Scientist: The target is amicyanin from *Rhizobium grahamii*.
Target sequence: MLMRHRWSIMVFVLALSAAPAQAQTITVTIEKMMFTPAEVTAGPGDTVEWVNKDIFAHTATVDGSFEVIIPPGKSASIEFKGSRSVDYYCRFHPNMKGRIATPGGDG
Starting binder: SRKERRRIMRRLIAIMQRDLYREYKRLKQRLEEVGPDSEEGRRIKAKIRILERIVRALNRLQMRLMAEEAADQ

Modelled complex:
Amino acid sequence: MLMRHRWSIMVFVLALSAAPAQAQTITVTIEKMMFTPAEVTAGPGDTVEWVNKDIFAHTATVDGSFEVIIPPGKSASIEFKGSRSVDYYCRFHPNMKGRIATPGGDG
Amino acid sequence: SRKERRRIMRRLIAIMQRDLYREYKRLKQRLEEVGPDSEEGRRIKAKIRILERIVRALNRLQMRLMAEEAADQ
Repeated sequence: MLMRHRWSIMVFVLALSAAPAQAQTITVTIEKMMFTPAEVTAGPGDTVEWVNKDIFAHTATVDGSFEVIIPPGKSASIEFKGSRSVDYYCRFHPNMKGRIATPGGDG
Repeated sequence: SRKERRRIMRRLIAIMQRDLYREYKRLKQRLEEVGPDSEEGRRIKAKIRILERIVRALNRLQMRLMAEEAADQ
């Protein structure tokens, strides 16, 4: 309740964004040509961050949705929109696969 | 076809990168064991520099294949 009232300008913008729970950063580590953990859970507004510990560039790709390039030794992130669980892969190494699951299942 | 050629090239690059990763780990572990200022350590550092150049070239090639795929869509 307080979030909706006390933040009329900023909270109305946030309330239009509808964030009653705190957004989280979910971290996926890339090492040994693998996404670890292979599956994470993220809701709308959460940030998913990939931390690339490999010496190779990687991507996190969902065709038709997003593509995040993660340079060697660097990190990159997206805001997860959260409408459905998604399977993603590395375009450079298609056998590298991961999944972002929604808390409410696929709906 | 161009799509099939790119798929084959990406697979070959991925195989090479897996082999390079194994060698990179082996060299880094050995360097830690012998010390970077030892005679063997200096030779290992030279090998690592060569390997890193190959890694950068493979990263560039992958980015080029990605750009070519985007241009064909």
The structures and binding changes we discuss are a computer model's predictions, and none has been measured. Take Q17→D first. Q17, on the binder's helix 1, packs against the target's F56 and H93 and hydrogen-bonds with H93. How does the candidate compare with the start?

Colleague: Predicted binding is much stronger, so D17 is carried forward in the new incumbent. D17 keeps all of Q17's contacts, and the binder's L20 now packs on the target's F56 as well. The likely gain is negative charge beside H93, since a histidine can carry positive charge.

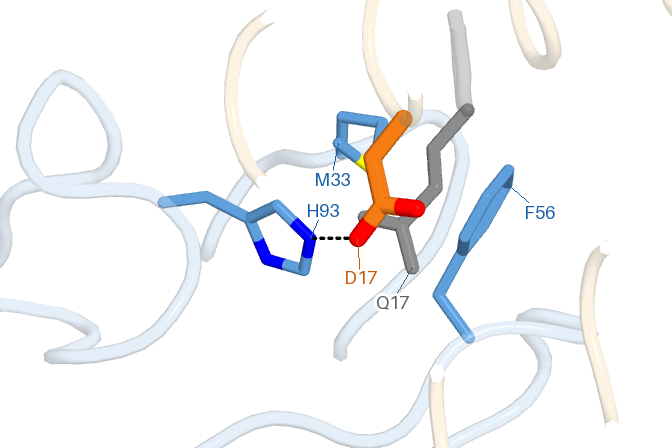
Close-up of Q17→D, with the old side chain in gray, the new one in orange, and the target's M33, F56 and H93 in blue. Throughout, dashed lines are the polar contacts of just the one model drawn; some don't hold up in repeat predictions, and the text doesn't count them.

Scientist: Next is D17→G + L20→F + Y24→M, all on helix 1. D17 has the contacts you describe, L20 packs on the target's F56, and Y24 on its I55. What happens?

Colleague: The modelled interaction gets much weaker, and the incumbent stays. The model settles on no reliable placement for this candidate, so there are no new contacts to read. Glycine has no side chain to offer H93, which may contribute, but three changes arrive together and none can be singled out.

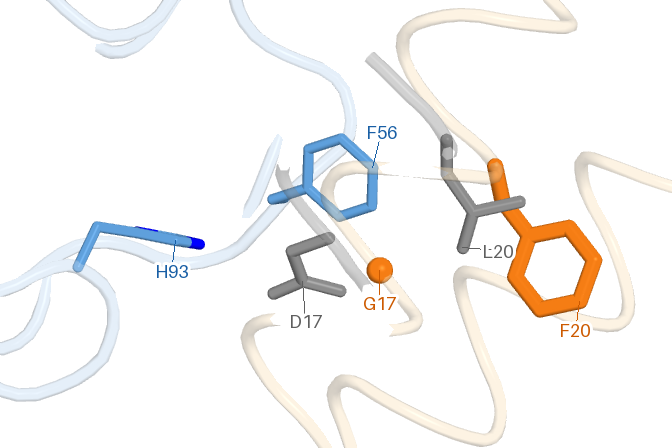
Close-up of D17→G and L20→F beside the target's F56 and H93.

Scientist: Then R18→H + V55→A + N59→K. R18, on helix 1, only grazes the target's N95. On helix 2, V55 packs on the target's I55 and F56, while N59 packs on F56 and A57 and its side chain hydrogen-bonds to the backbone of A57.

Colleague: This candidate is predicted to bind far worse, and it is dropped. Again the model gives no dependable pose. Alanine is smaller than valine and would cover less of the greasy I55 and F56, which is one possible reason, though the three changes can't be separated.

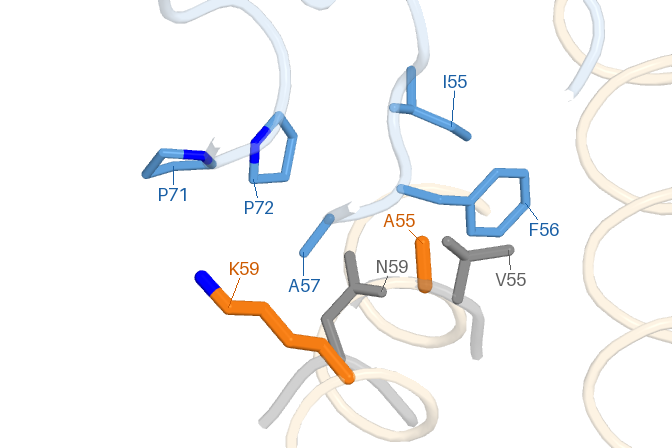
Close-up of V55→A and N59→K with the target's I55, F56, A57, P71 and P72.

Scientist: What about E52→W? E52 is on helix 2, at the margin of the interface, with only a slight touch on the target's I55.

Colleague: The change is predicted to be strongly damaging, so E52 stays. Yet W52 does pack on the target's I55, a contact that looks favorable on paper. The contacts don't explain this result.

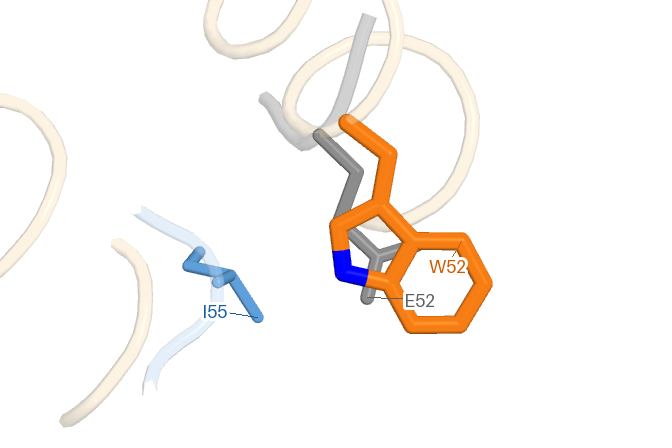
Close-up of E52→W beside the target's I55.

Scientist: Now Y21→R, on helix 1. Y21 packs on the target's K32, M33 and F56.

Colleague: Predicted binding is weaker, by a clear but not extreme margin, and the incumbent keeps Y21. R21 still packs on M33 and F56 but not on K32, and D17 loses its packing on F56 and H93. Arginine probably suits this spot poorly because it brings positive charge close to the target's K32.

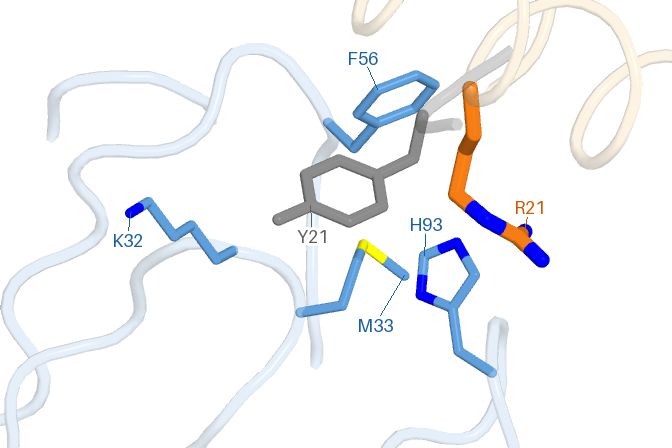
Close-up of Y21→R with the target's K32, M33, F56 and H93.

Scientist: V55→G comes alone. V55 packs on the target's I55 and F56.

Colleague: It is predicted to weaken binding greatly, and V55 is retained. The model finds no trustworthy pose for this candidate. The simplest inference is that glycine removes the hydrophobic side chain that sits against I55 and F56.

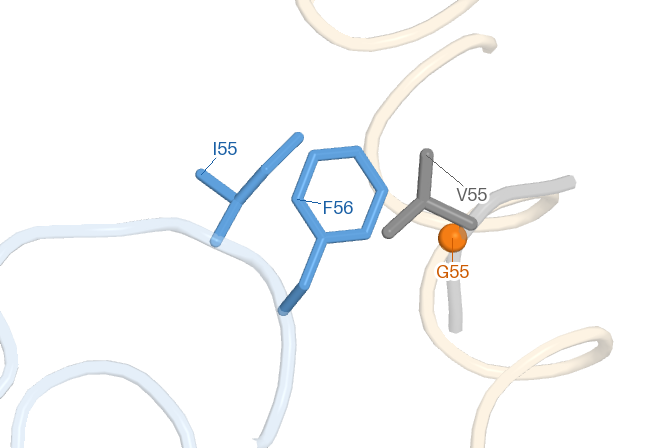
Close-up of V55→G with the target's I55 and F56.

Scientist: Back to helix 1 with D17→R. In the incumbent, D17 packs on the target's F56 and H93 and hydrogen-bonds with H93.

Colleague: The modelled interaction becomes much weaker, and D17 stays. No firm pose comes out, so R17's contacts can't be described. The change swaps a negative charge for a positive one, which would be a poor partner for a histidine that may itself be positive.

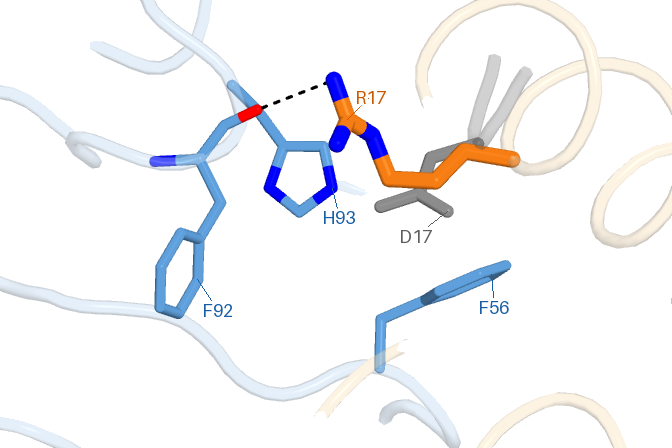
Close-up of D17→R with the target's F56, F92 and H93.

Scientist: And D17→Y at the same position, replacing those same contacts with an aromatic ring?

Colleague: Predicted binding is far weaker here too, so the incumbent is unchanged. Y17 packs on the target's F56 and F92, but both the packing and the hydrogen bond with H93 are gone. The added aromatic contact apparently doesn't make up for losing the acid at H93.

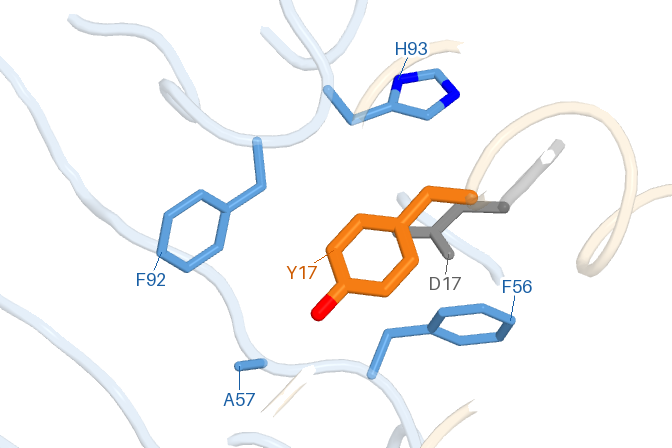
Close-up of D17→Y with the target's F56, A57, F92 and H93.

Scientist: Moving to helix 2, take Q62→W. Q62 packs on the target's F92 in the incumbent.

Colleague: This one is predicted to bind far worse, and Q62 remains. The model can't place the candidate with confidence. Tryptophan may simply be too bulky for the space, but without a reliable pose that is only a guess.

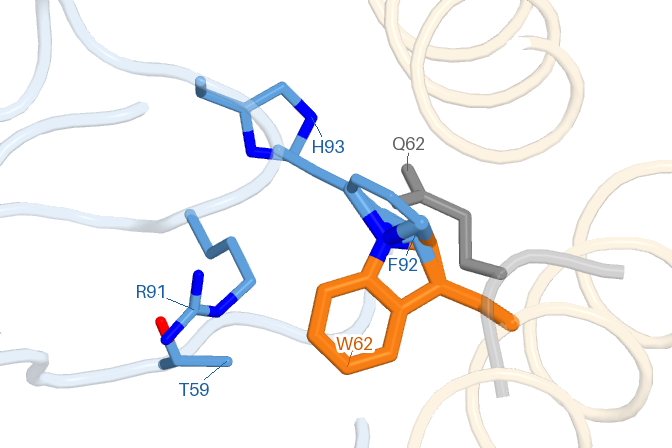
Close-up of Q62→W with the target's T59, R91, F92 and H93.

Scientist: Q62→K is at the same place, starting from the same packing on F92.

Colleague: The change is predicted to be advantageous, by a clear margin, and K62 joins D17 in the new incumbent. K62 keeps F92, also packs on the target's A57, and its side chain hydrogen-bonds to the backbone of A57. Elsewhere, the binder's R10 and I13 now pack on F92, and M63 on P71. A long, flexible, polar side chain probably lets position 62 serve both F92 and A57.

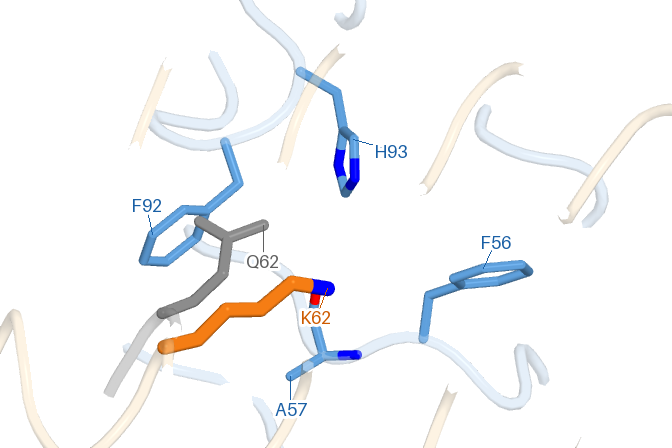
Close-up of Q62→K with the target's F56, A57, F92 and H93.

Scientist: Now R10→V + Y21→V + N59→L. R10, on helix 1, packs on the target's R91 and F92, with its positive charge close to that of R91. Y21 packs on K32, M33 and F56, and its side chain hydrogen-bonds to the backbone of K32. N59 packs on F56, A57 and P72, and its side chain hydrogen-bonds to the backbones of I55 and A57.

Colleague: The modelled interaction gets much weaker, and all three changes are dropped. V10 has no lasting contact, V21 keeps only M33 and F56, and L59 touches only A57. The binder also shifts: E52 gains I55 and M66 gains R91, but I13 loses F92, D17 loses F56, and K62 loses its hydrogen bond to A57. Valine and leucine side chains can't form the hydrogen bonds that Y21 and N59 make, a plausible part of the loss, though the shares can't be divided.

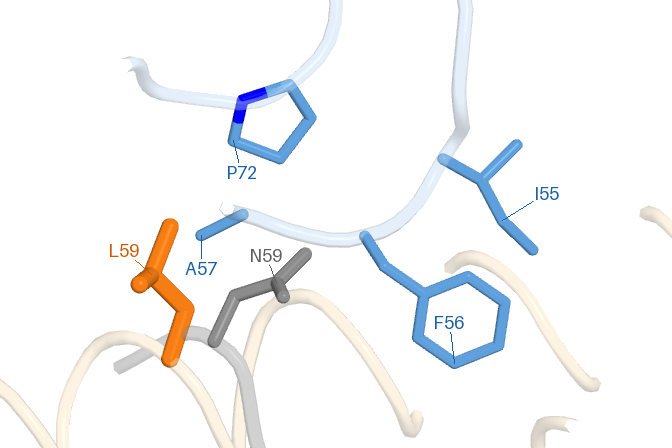
Close-up of N59→L with the target's I55, F56, A57 and P72.

Scientist: D17→S is a smaller, uncharged swap. D17 still has its packing on F56 and H93 and its hydrogen bond with H93.

Colleague: It is predicted to weaken binding by a large amount, so D17 is kept. S17 holds on to F56 and the hydrogen bond with H93, losing only the packing on H93. As the hydrogen bond survives, the missing negative charge is the likelier reason.

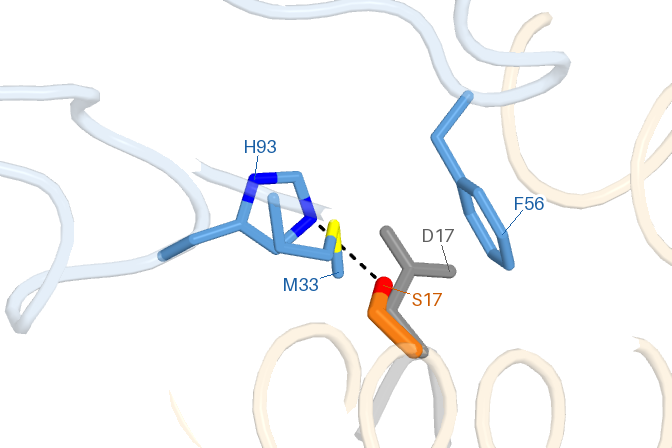
Close-up of D17→S with the target's M33, F56 and H93.

Scientist: Next, A14→T + L51→E + E52→P. A14, on helix 1, grazes the target's F92, while L51 and E52, on helix 2, graze its I55.

Colleague: Together the changes are predicted to be highly damaging, and the incumbent stands. T14 actually gains, packing on F92 and hydrogen-bonding through its side chain to F92's backbone, while E51 and P52 have no stable contact. Proline tends to disrupt helices, so P52 is a suspect, but this candidate can't prove it.

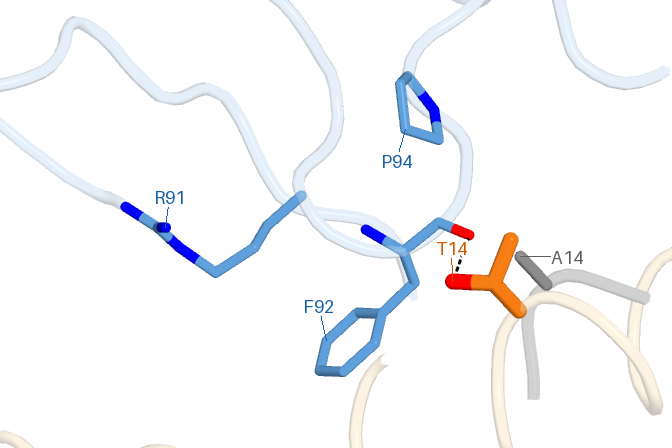
Close-up of A14→T with the target's R91, F92 and P94.

Scientist: D17→N + E52→R + E69→P follows. D17 has its usual contacts with F56 and H93, and E52 grazes I55. E69, on helix 2, forms a salt bridge with the target's R91, though it also lies near the like-charged E67.

Colleague: Predicted binding is far weaker, and none of the three is adopted. The model offers no reliable pose. Two acids that face H93 and R91 are lost at once, which could matter, but a proline also enters the helix and the effects can't be separated.

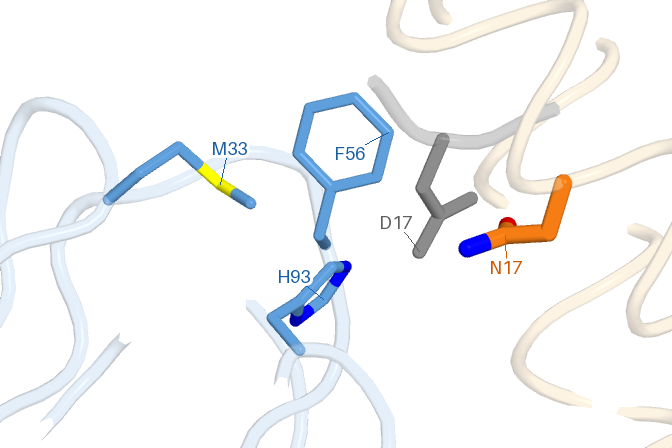
Close-up of D17→N with the target's M33, F56 and H93.

Scientist: Then R10→F + K25→E + M66→L. R10 packs on the target's R91 and F92 despite the like charge of R91. K25, on helix 1, has no steady contact. M66, on helix 2, packs on T59, E67, I69 and F92.

Colleague: The candidate is predicted to bind better, by a clear margin, and all three changes enter the incumbent. F10 packs on F92, L66 packs on I69 and F92, and E25 still touches nothing steadily. Some contacts disappear: I13 with F92, K62 with A57, and M63 with P71. F10 sets an aromatic ring against F92 and takes a positive charge away from R91, a reasonable explanation, but the trio can't be untangled.

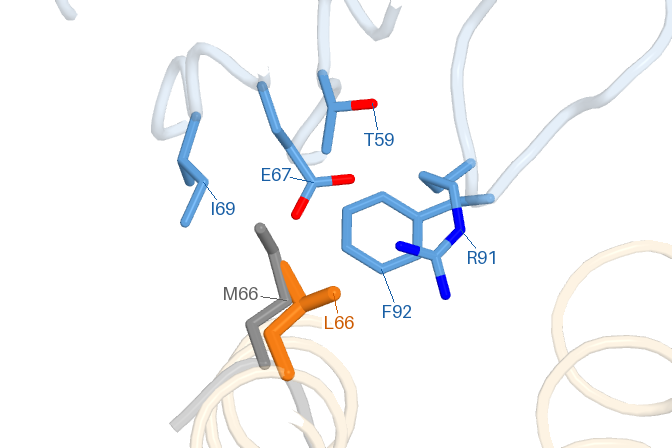
Close-up of M66→L with the target's T59, E67, I69, R91 and F92.

Scientist: And D17→Q in this incumbent, where D17 still packs on F56 and H93 and hydrogen-bonds with H93?

Colleague: The modelled interaction is much weaker, so D17 stays. Q17 keeps F56 and the hydrogen bond with H93 but loses the packing on H93, and the binder's N59 loses its packing on A57. Glutamine is polar but uncharged, which again points to the acid's charge.

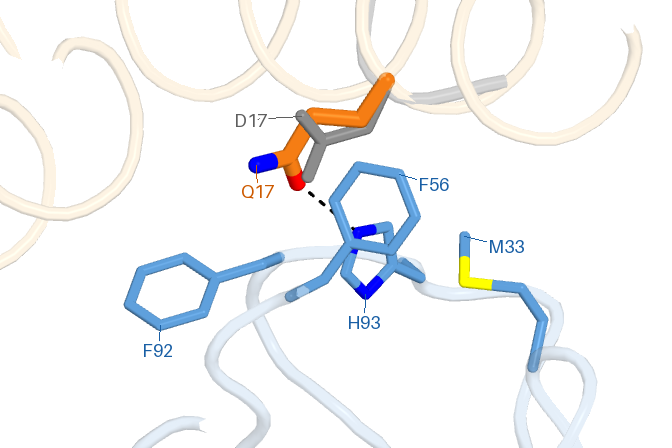
Close-up of D17→Q with the target's M33, F56, F92 and H93.

Scientist: So which design is best overall?

Colleague: The incumbent from the R10→F + K25→E + M66→L candidate, which also carries D17 and K62. Its predicted binding is far stronger than the start's.
Final binder: SRKERRRIMFRLIAIMDRDLYREYERLKQRLEEVGPDSEEGRRIKAKIRILERIVRALNRLKMRLLAEEAADQ

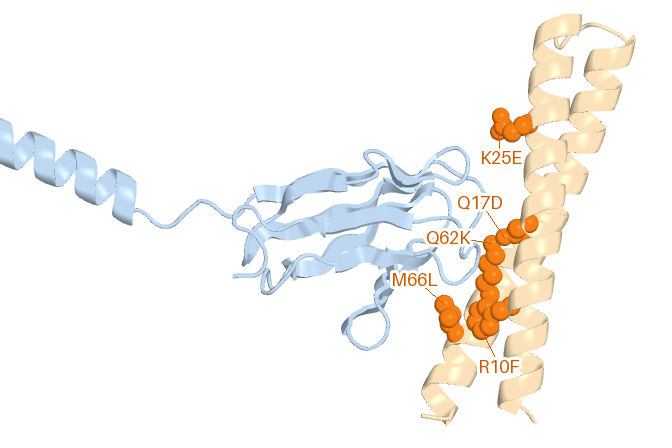
The whole final complex, with the target in pale blue, the binder in pale orange, and the side chains that differ from the start as orange spheres.

Scientist: What does this target want from a binder?

Colleague: The predictions favor an acid at position 17, beside the target's F56 and H93. Glutamine, serine, tyrosine and arginine all do far worse there on their own, even when the hydrogen bond to H93 survives. Position 21 favors tyrosine over arginine near K32, M33 and F56. Position 55 needs a hydrophobic side chain against I55 and F56, and glycine is to be avoided. At 62, lysine beats glutamine, while tryptophan is strongly disfavored.

Other lessons are less certain. N59 bonds to the loop backbone at I55 and A57, and both candidates that replace it do badly, but always alongside other changes. Phenylalanine at 10 and leucine at 66 suit the greasy F92 and I69, though they arrive together. E69 pairs with R91 and seems worth keeping, although it is only tested in a group. E52 is best left alone: tryptophan there is predicted to be damaging even though it gains a contact. More contact, then, doesn't guarantee stronger predicted binding.